# Interface edits in a minibinder against a bacterial phosphoesterase

The target is a bacterial phosphoesterase, with the sequence: MKIGLLSDTHGYIDPKIFKYFEQVDEIWHAGDIGTMEVLEELQKFKPTIAVWGNIDGGKLRQECKEGEIFEREGVRVLITHIAGKPPKYNKKVLSYVKQYQPKLLVCGHSHILKVMPDKQNNLLFMNPGAAGKHGFHKVKTLLRFDLEAGEIKNLEVVELGPRAKA

The starting binder has the sequence: MVILEEKDGLLVFTVLDKNGNVLAEVQLEPGQSFKVELEPSGTEFDIPAKKDENGELVAKETIEMFYKEYREYLANN

Predicted complex (target, then binder):
């Protein structure tokens, strides 16, 4: 199955997201959604798993969980907005990593795209960076990848915007 | 600035801003690959972390081909 992963929209949804996620089966949002409108637009477009982030309050915290643990195509996934720095995650996340042994740990918060193996905890760490225009980050990003037969494959990094003239 | 280099047996792709701050980082184990799509043209770069018969990273050709393609991209955009 094909996953579209984004985070840190902060109330803004770039129209190109719908183009880049047209072929995905499921959207994952790693938090700091910003508004109910962003969540609802994603949900209307594709099946969506979303967690709330540190800026999200009110109805977003009622509609989303702080973190999710689930399985897709034999891949166990932990998604949560704030995880810390691999391999030394914050106390709560490290507890879940040890208990559930996810193969894929997904977070946001830093606005910095990072995909790296964590051999100490036998997992792949993913942060899609920020998809919103908020703040001082110069590059909006998202991730696409496949989950198949217990494997994470075909990673694609997509740069959304020229707001940062790299 | 985009850097593609071998570090600690991994192929590492890094995007830096003009002040040297990291904007993106992807680390690949031998045998993995990824694609990156850059705006505005939507130019796609395929970045394979090849491995030898012993499972060790073989990165020289990938790095050389990436920089050749990237320089052409910069010259045309």
């Amino acid at each position: 199955m094909k996953i579209g992963l984004l985070s840190d929209t902060h109330g803004y949804i770039d129209p190109k997201i719908f183009k880049y996620f047209e072929q995905v089966d499921e959207i994952w949002h790693a938090g700091d959604i910003g508004t109910m409108e962003v969540l609802e637009e994603l949900q209307k477009f594709k099946p969506t798993i979303a967690v709330w982030g540190n800026i999200d309050g009110g109805k977003l915290r009622q509609e989303c969980k702080e973190g999710e643990i689930f399985e897709r195509e034999g891949v166990r996934v932990l998604i949560t907005h704030i995880a810390g720095k691999p391999p030394k995650y914050n106390k709560k996340v490290l507890s879940y990593v040890k208990q559930y042994q996810p193969k894929l740990l997904v977070c946001g918060h830093s606005h910095i795209l990072k995909v790296m193996p964590d051999k100490q905890n036998n997992l792949l760490f993913m942060n899609p960076g920020a998809a919103g225009k908020h703040g001082f980050h110069k590059v909006k990003t998202l991730l696409r990848f496949d989950l198949e037969a217990g494997e994470i494959k075909n990673l694609e990094v997509v740069e959304l915007g020229p707001r940062a003239k790299a | 600035m985009v850097i593609l280099e071998e570090k600690d047996g991994l192929l590492v792709f890094t995007v830096l801003d003009k002040n040297g701050n990291v904007l993106a980082e992807v680390q690949l184990e031998p045998g993995q690959s990824f694609k990156v799509e850059l705006e505005p043209s939507g130019t796609e770069f395929d970045i394979p972390a090849k491995k030898d018969e012993n499972g060790e990273l073989v990165a020289k050709e990938t790095i050389e081909m990436f920089y050749k393609e990237y320089r052409e991209y910069l010259a045309n955009n």

All structures and effects described here come from computational prediction, and none is measured.

## The binder's fourth strand and flanking loops

The first design carries Glu29→Lys/Val36→Leu. In the starting binder, loop residue Glu29 rests against target Pro117 and forms a salt bridge with target Lys119, while Val36, on the fourth strand, grazes target Val157. With these edits, the binder is predicted to bind much less avidly. No reliable binding arrangement emerges, so new contacts cannot be assigned. Repulsion between binder Lys29 and target Lys119 is plausible, but either edit could be responsible.

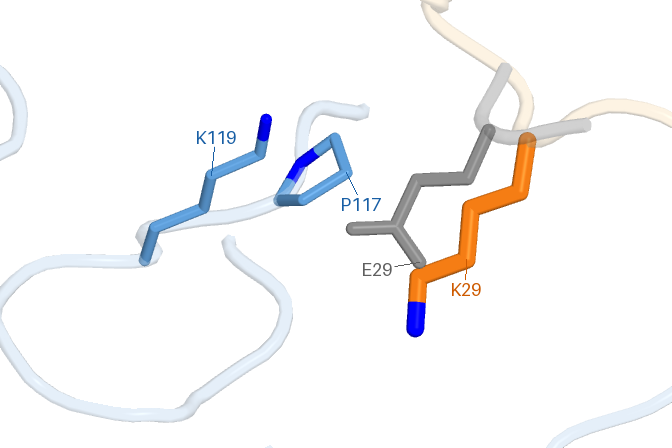
Glu29→Lys beside target Pro117 and Lys119, with the old side chain in gray, the new one in orange and target residues in blue. Throughout, dashed lines are the polar contacts of just the one model drawn; the text goes by what most predictions agree on, which may be fewer bonds.

Glu37→Ile/Pro40→Glu is also made in the starting binder. Glu37 forms a salt bridge with target Arg144 and backbone hydrogen bonds with target Val157 and Glu159; Pro40, in the following loop, has no lasting contact. If tested, this design should come out far ahead, and it becomes the running best. Ile37 keeps the backbone bonds and lies against target Tyr20, Glu156 and Val158, while Glu40 brushes target Pro162. Binder Lys35 and Glu39 gain salt bridges to target Glu156 and Lys19, respectively, and binder Glu44 no longer sits near the like charge of target Glu156. Covering a nonpolar patch with a strand-favoring side chain probably helps, although the edits are not separated.

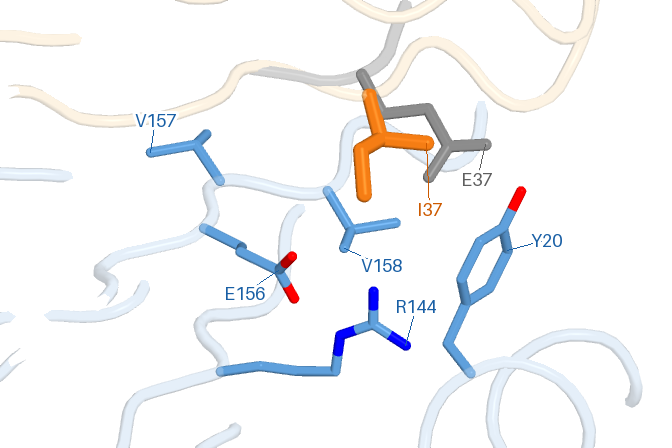
Glu37→Ile among target Tyr20, Arg144, Glu156, Val157 and Val158.

Glu29→Leu replaces a loop residue that, in the running best, leans on target Pro117. Modelled in complex with the target, this variant is seemingly a weaker binder and is set aside. Leu29 meets the same proline, so the contacts do not explain the loss, though a negative charge near target Lys119 may be useful.

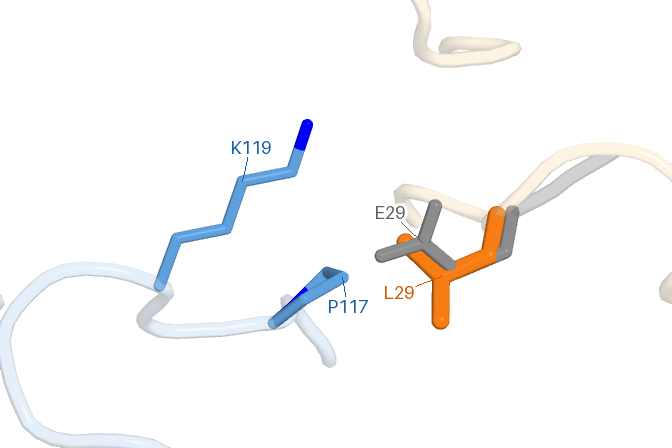
Glu29→Leu near target Pro117 and Lys119.

## The third strand and outlying contacts

In Glu25→Trp/Tyr73→Trp, the outgoing third-strand glutamate pairs through its backbone with target Leu113 and Val115, and the helical tyrosine contacts target Gly161 and Pro162. The variant behaves in prediction as a severely compromised binder. Both tryptophans keep those contacts, with Trp25 also reaching target Lys114 and Trp73 target Val139. Binder Glu40 settles against target Gly161 and Pro162, while binder Glu29 leaves target Pro117. Added contact evidently need not mean a better fit.

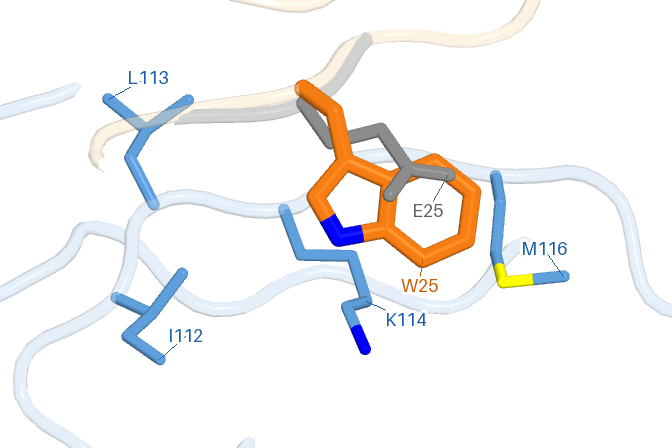
Glu25→Trp with target Ile112, Leu113, Lys114 and Met116.

Glu25→Trp is next made alone, again at the residue whose backbone pairs with target Leu113 and Val115. Assuming the binder acquires this edit, the complex is expected to be far less stable. The pairing persists and the ring again meets target Lys114. This edit therefore suffices for a large loss, perhaps because so bulky a ring is poorly accommodated beside the paired strands.

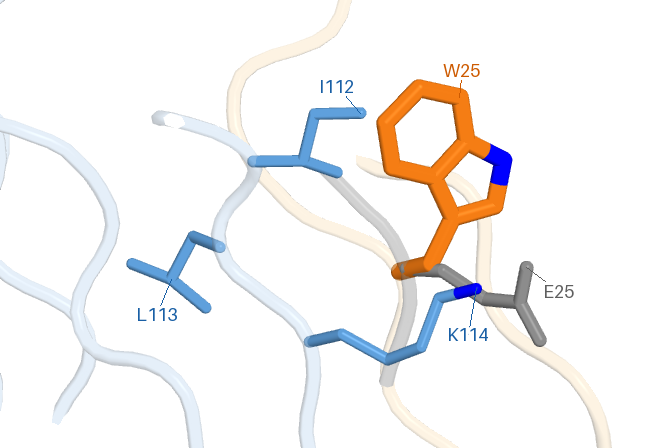
Glu25→Trp alone, with target Ile112, Leu113 and Lys114.

Glu25→Asn/Val26→Ser alters the same position and its neighbor, a valine in light contact with target Leu113, Val115, Leu155 and Val157. With this pair, predictions suggest the binder may well bind far less avidly. Asn25 retains the backbone bonds, but Ser26 skims only target Leu113 and Val115, and binder Ile37, Tyr70 and Tyr73 lose contacts. Both new residues favor strands less than valine does, and serine offers little to a nonpolar surface, which may account for the loss.

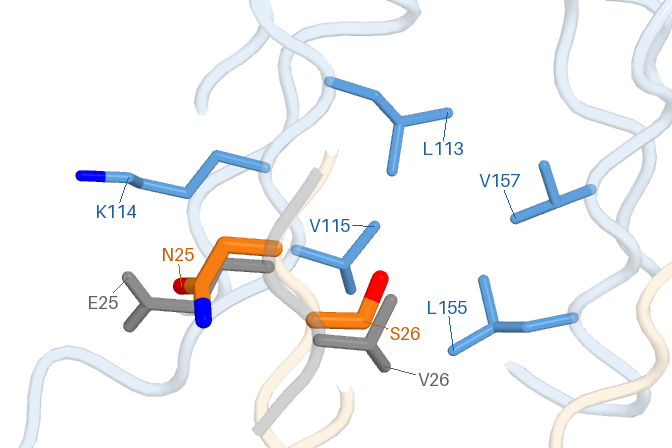
Glu25→Asn/Val26→Ser opposite target Leu113, Lys114, Val115, Leu155 and Val157.

Asp17→Lys reverses the charge of a binder loop residue that just reaches target Lys138. If tested, it should fall behind the running best. Lys17 finds no consistent partner, and the salt bridge between binder Lys35 and target Glu156 disappears. Placing a positive charge near a target lysine is a likely cost.

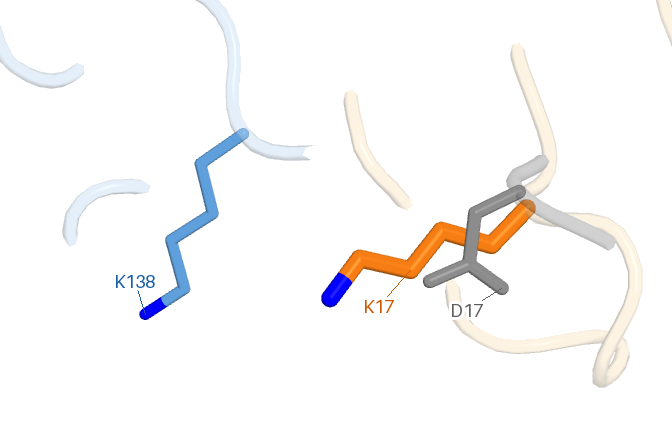
Asp17→Lys near target Lys138.

## Side chains along the paired strands

Ile37→Val/Glu39→Trp shortens the isoleucine that covers target Tyr20, Glu156 and Val158. It also replaces a loop glutamate that contacts target Lys16, Tyr20 and Leu160, hydrogen-bonds to that tyrosine and forms salt bridges with target Lys16 and Lys19. The modelled variant appears to be a weaker binder. Val37 loses target Glu156, while Trp39 gives up the glutamate's polar contacts, spreads onto target Glu159 and Gly161, and hydrogen-bonds to the backbone of target Leu160. Reduced coverage at 37 or excess bulk at 39 could be the cause.

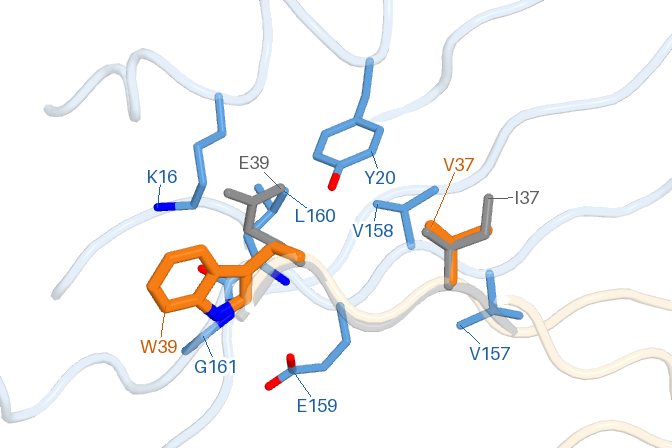
Ile37→Val/Glu39→Trp with target Lys16, Tyr20 and Val157 through Gly161.

Ile37→Val/Glu39→Phe replaces the same two binder residues, both of which touch target Tyr20. This variant is computed to behave as a compromised binder. Val37 again lacks the contact with target Glu156, and Phe39 lies against target Lys16, Lys19, Tyr20 and Leu160 without salt bridges. Because both aromatic designs contain Val37, the rings cannot be blamed alone.

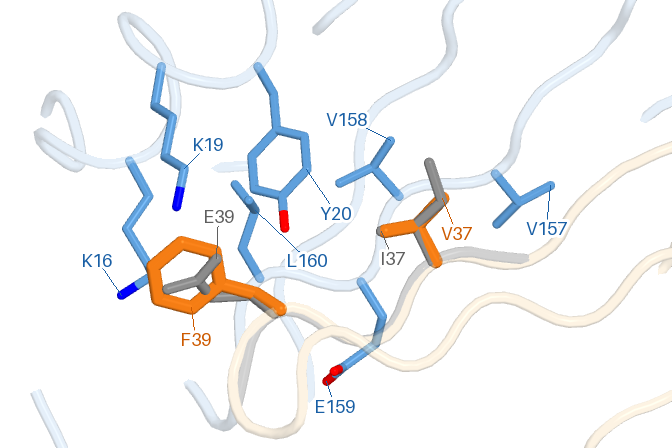
Ile37→Val/Glu39→Phe with target Lys16, Lys19, Tyr20 and Val157 through Leu160.

Lys35→Arg exchanges a residue that forms backbone bonds with target Leu155 and Val157 and a salt bridge with target Glu156. With the edit in place, the complex is predicted to be about as stable as before, and Lys35 stays. Arg35 keeps the backbone bonds and still touches target Glu156 without the salt bridge, suggesting that this bridge is dispensable.

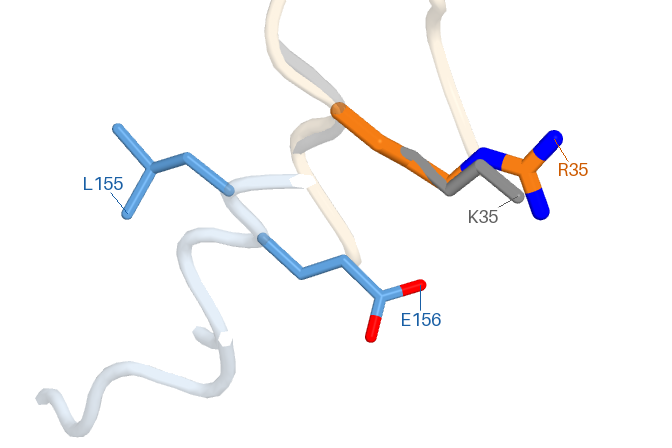
Lys35→Arg beside target Leu155 and Glu156.

Glu25→Gln/Gln27→Met returns to the third strand, where Glu25 pairs with target Leu113 and Val115, and Gln27 pairs with target Val115 and rests on target Met116. With these edits, the binder is expected to bind much as before, and neither is kept. All of those contacts persist. Long, flexible side chains seem acceptable here, and the charge at 25 appears inessential.

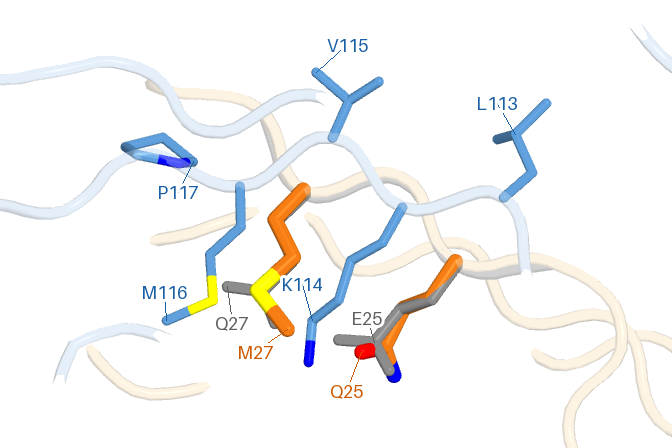
Glu25→Gln/Gln27→Met along target Leu113 through Pro117.

Lys35→Glu/Ile37→Ser changes both the binder's salt-bridge partner for target Glu156 and its cover over target Tyr20 and Val158. If tested, the design should finish far behind the running best. The prediction cannot place the binder with any certainty. Charge repulsion at target Glu156 and lost nonpolar contact may compound each other.

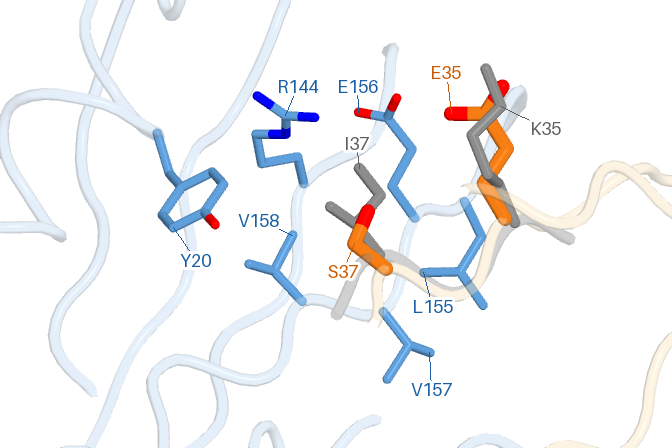
Lys35→Glu/Ile37→Ser with target Tyr20, Arg144 and Leu155 through Val158.

## The strand ends and adjoining loop

Ser33→Thr adds a methyl group to a fourth-strand residue with no persistent target contact. Modelled with the target, the variant is seemingly a much stronger binder and becomes the running best. Thr33 hydrogen-bonds to target Asn154 and pairs with the backbone of target Leu155, although binder Lys35 loses its salt bridge and binder Ile37 and Tyr70 lose some contact. The β-branched threonine probably steadies the strand and extends its pairing.

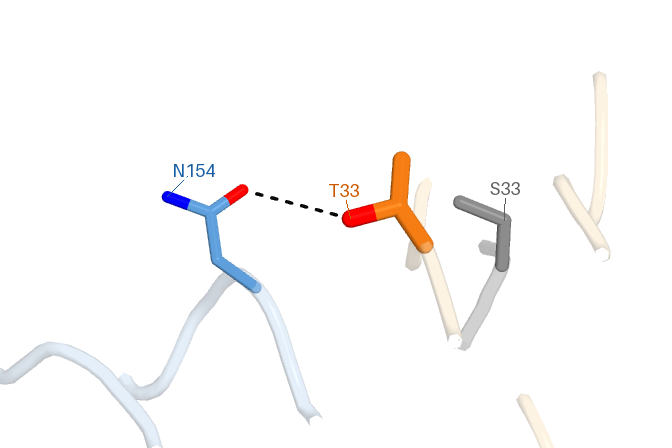
Ser33→Thr beside target Asn154.

Ile37→Ser, made alone in the Thr33 design, removes the binder side chain lying on target Tyr20 and Val158. The variant behaves as a poorer binder in the predictions. Ser37 retains the backbone bonds and the contact with target Val158 but does not reach target Tyr20, which supports a role for nonpolar bulk here.

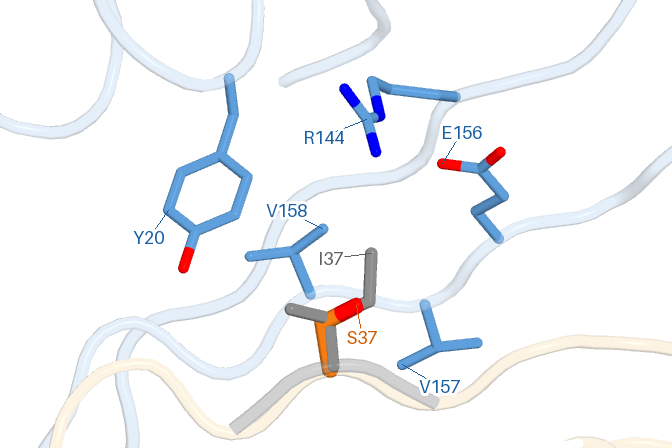
Ile37→Ser among target Tyr20, Arg144, Glu156, Val157 and Val158.

Glu40→His replaces a binder loop residue that now sits against target Gly161. Assuming this edit is made, the complex is expected to be less stable. His40 only grazes target Glu159. Binder Tyr70 and Tyr73 gain contacts with target Glu159 and Pro162, respectively, and binder Thr33 loses its bond to target Asn154. These mixed shifts offer no clear explanation.

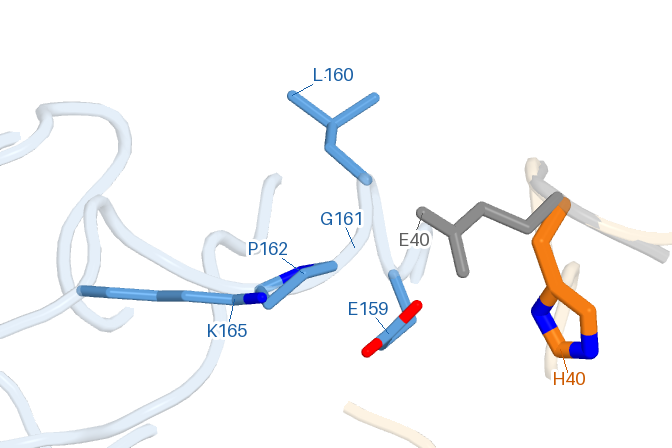
Glu40→His near target Glu159 through Pro162 and Lys165.

Phe34→Leu/Glu39→Ala trims two binder side chains. Phe34 contacts target Leu155 and Val157, while Glu39 contacts target Lys16, Tyr20 and Leu160, with a hydrogen bond to the tyrosine and a salt bridge to target Lys19. With both edits, the binder is predicted to bind more avidly, and this becomes the running best. Leu34 and Ala39 preserve the nonpolar contacts and the backbone bond to target Glu159. The glutamate's polar contacts vanish, as does the bond from binder Thr33 to target Asn154. Smaller side chains may seat more easily, but neither edit can be credited alone.

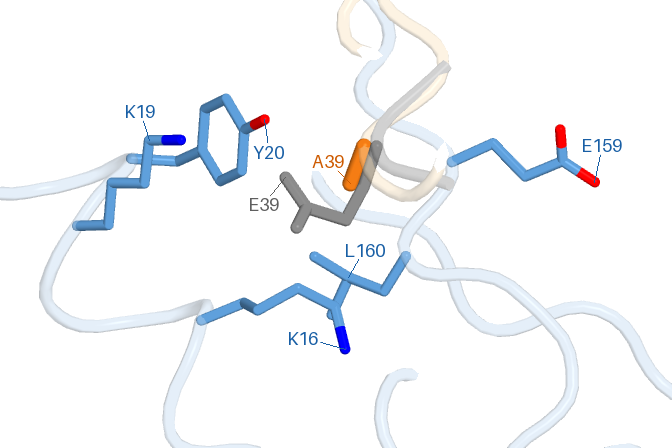
Glu39→Ala with target Lys16, Lys19, Tyr20, Glu159 and Leu160.

Ala24→Leu/Leu38→Val edits both pairing strands, where Ala24 touches target Leu113 and Leu38 touches target Glu159. If tested, it should come out about level with the running best, and it is not carried forward. Leu24 still meets target Leu113, Val38 scarcely reaches target Glu159, and binder Leu23 loses its backbone bond to target Leu113. The effects may be small or may cancel.

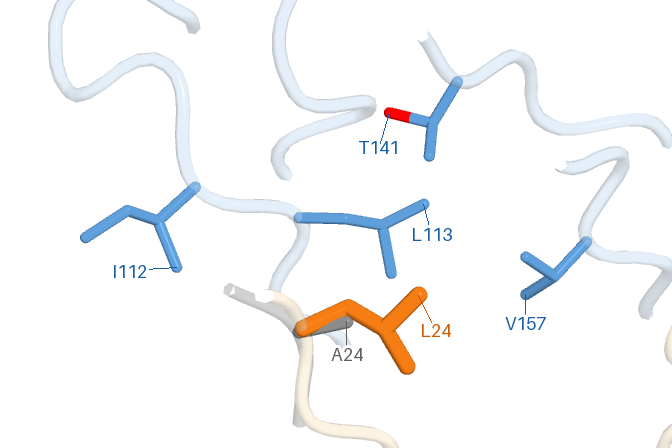
Ala24→Leu near target Ile112, Leu113, Thr141 and Val157.

## The interface as a whole

The best design overall carries Ser33→Thr/Phe34→Leu/Glu37→Ile/Glu39→Ala/Pro40→Glu. Its interface is modelled with confidence, and it is predicted to bind far better than the starting binder.

Its sequence is: MVILEEKDGLLVFTVLDKNGNVLAEVQLEPGQTLKVILAESGTEFDIPAKKDENGELVAKETIEMFYKEYREYLANN

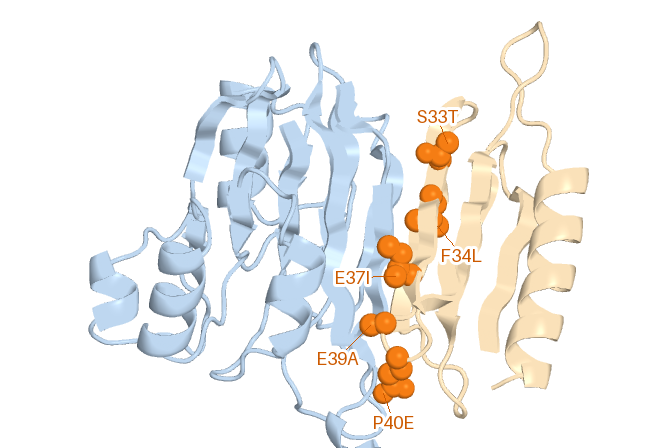
The final complex, with the target in pale blue, the binder in pale orange and side chains that differ from the start as orange spheres.

The predictions favor a binder that pairs backbone to backbone with two target strands. Binder positions 23, 25 and 27 engage target Leu113 and Val115, while positions 35, 37 and 39 engage target Leu155, Val157 and Glu159.

On this framework, the favored binder has threonine at 33, nonpolar residues at 26 and 34, and isoleucine at 37 over target Tyr20 and Val158. Alanine suits 39, at least alongside leucine at 34. Glutamate is preferred to the alternatives tried at 29 and 40, lysine or arginine serves at 35, and long, flexible side chains are tolerated at 25 and 27.

The predictions argue against tryptophan at 25, serine at 37 and lysine at 17. On the evidence of combined edits only, they also disfavor short polar residues at 25 and 26, aromatic rings at 39 with valine at 37, and charges at 29 or 35 that match the neighboring target charge.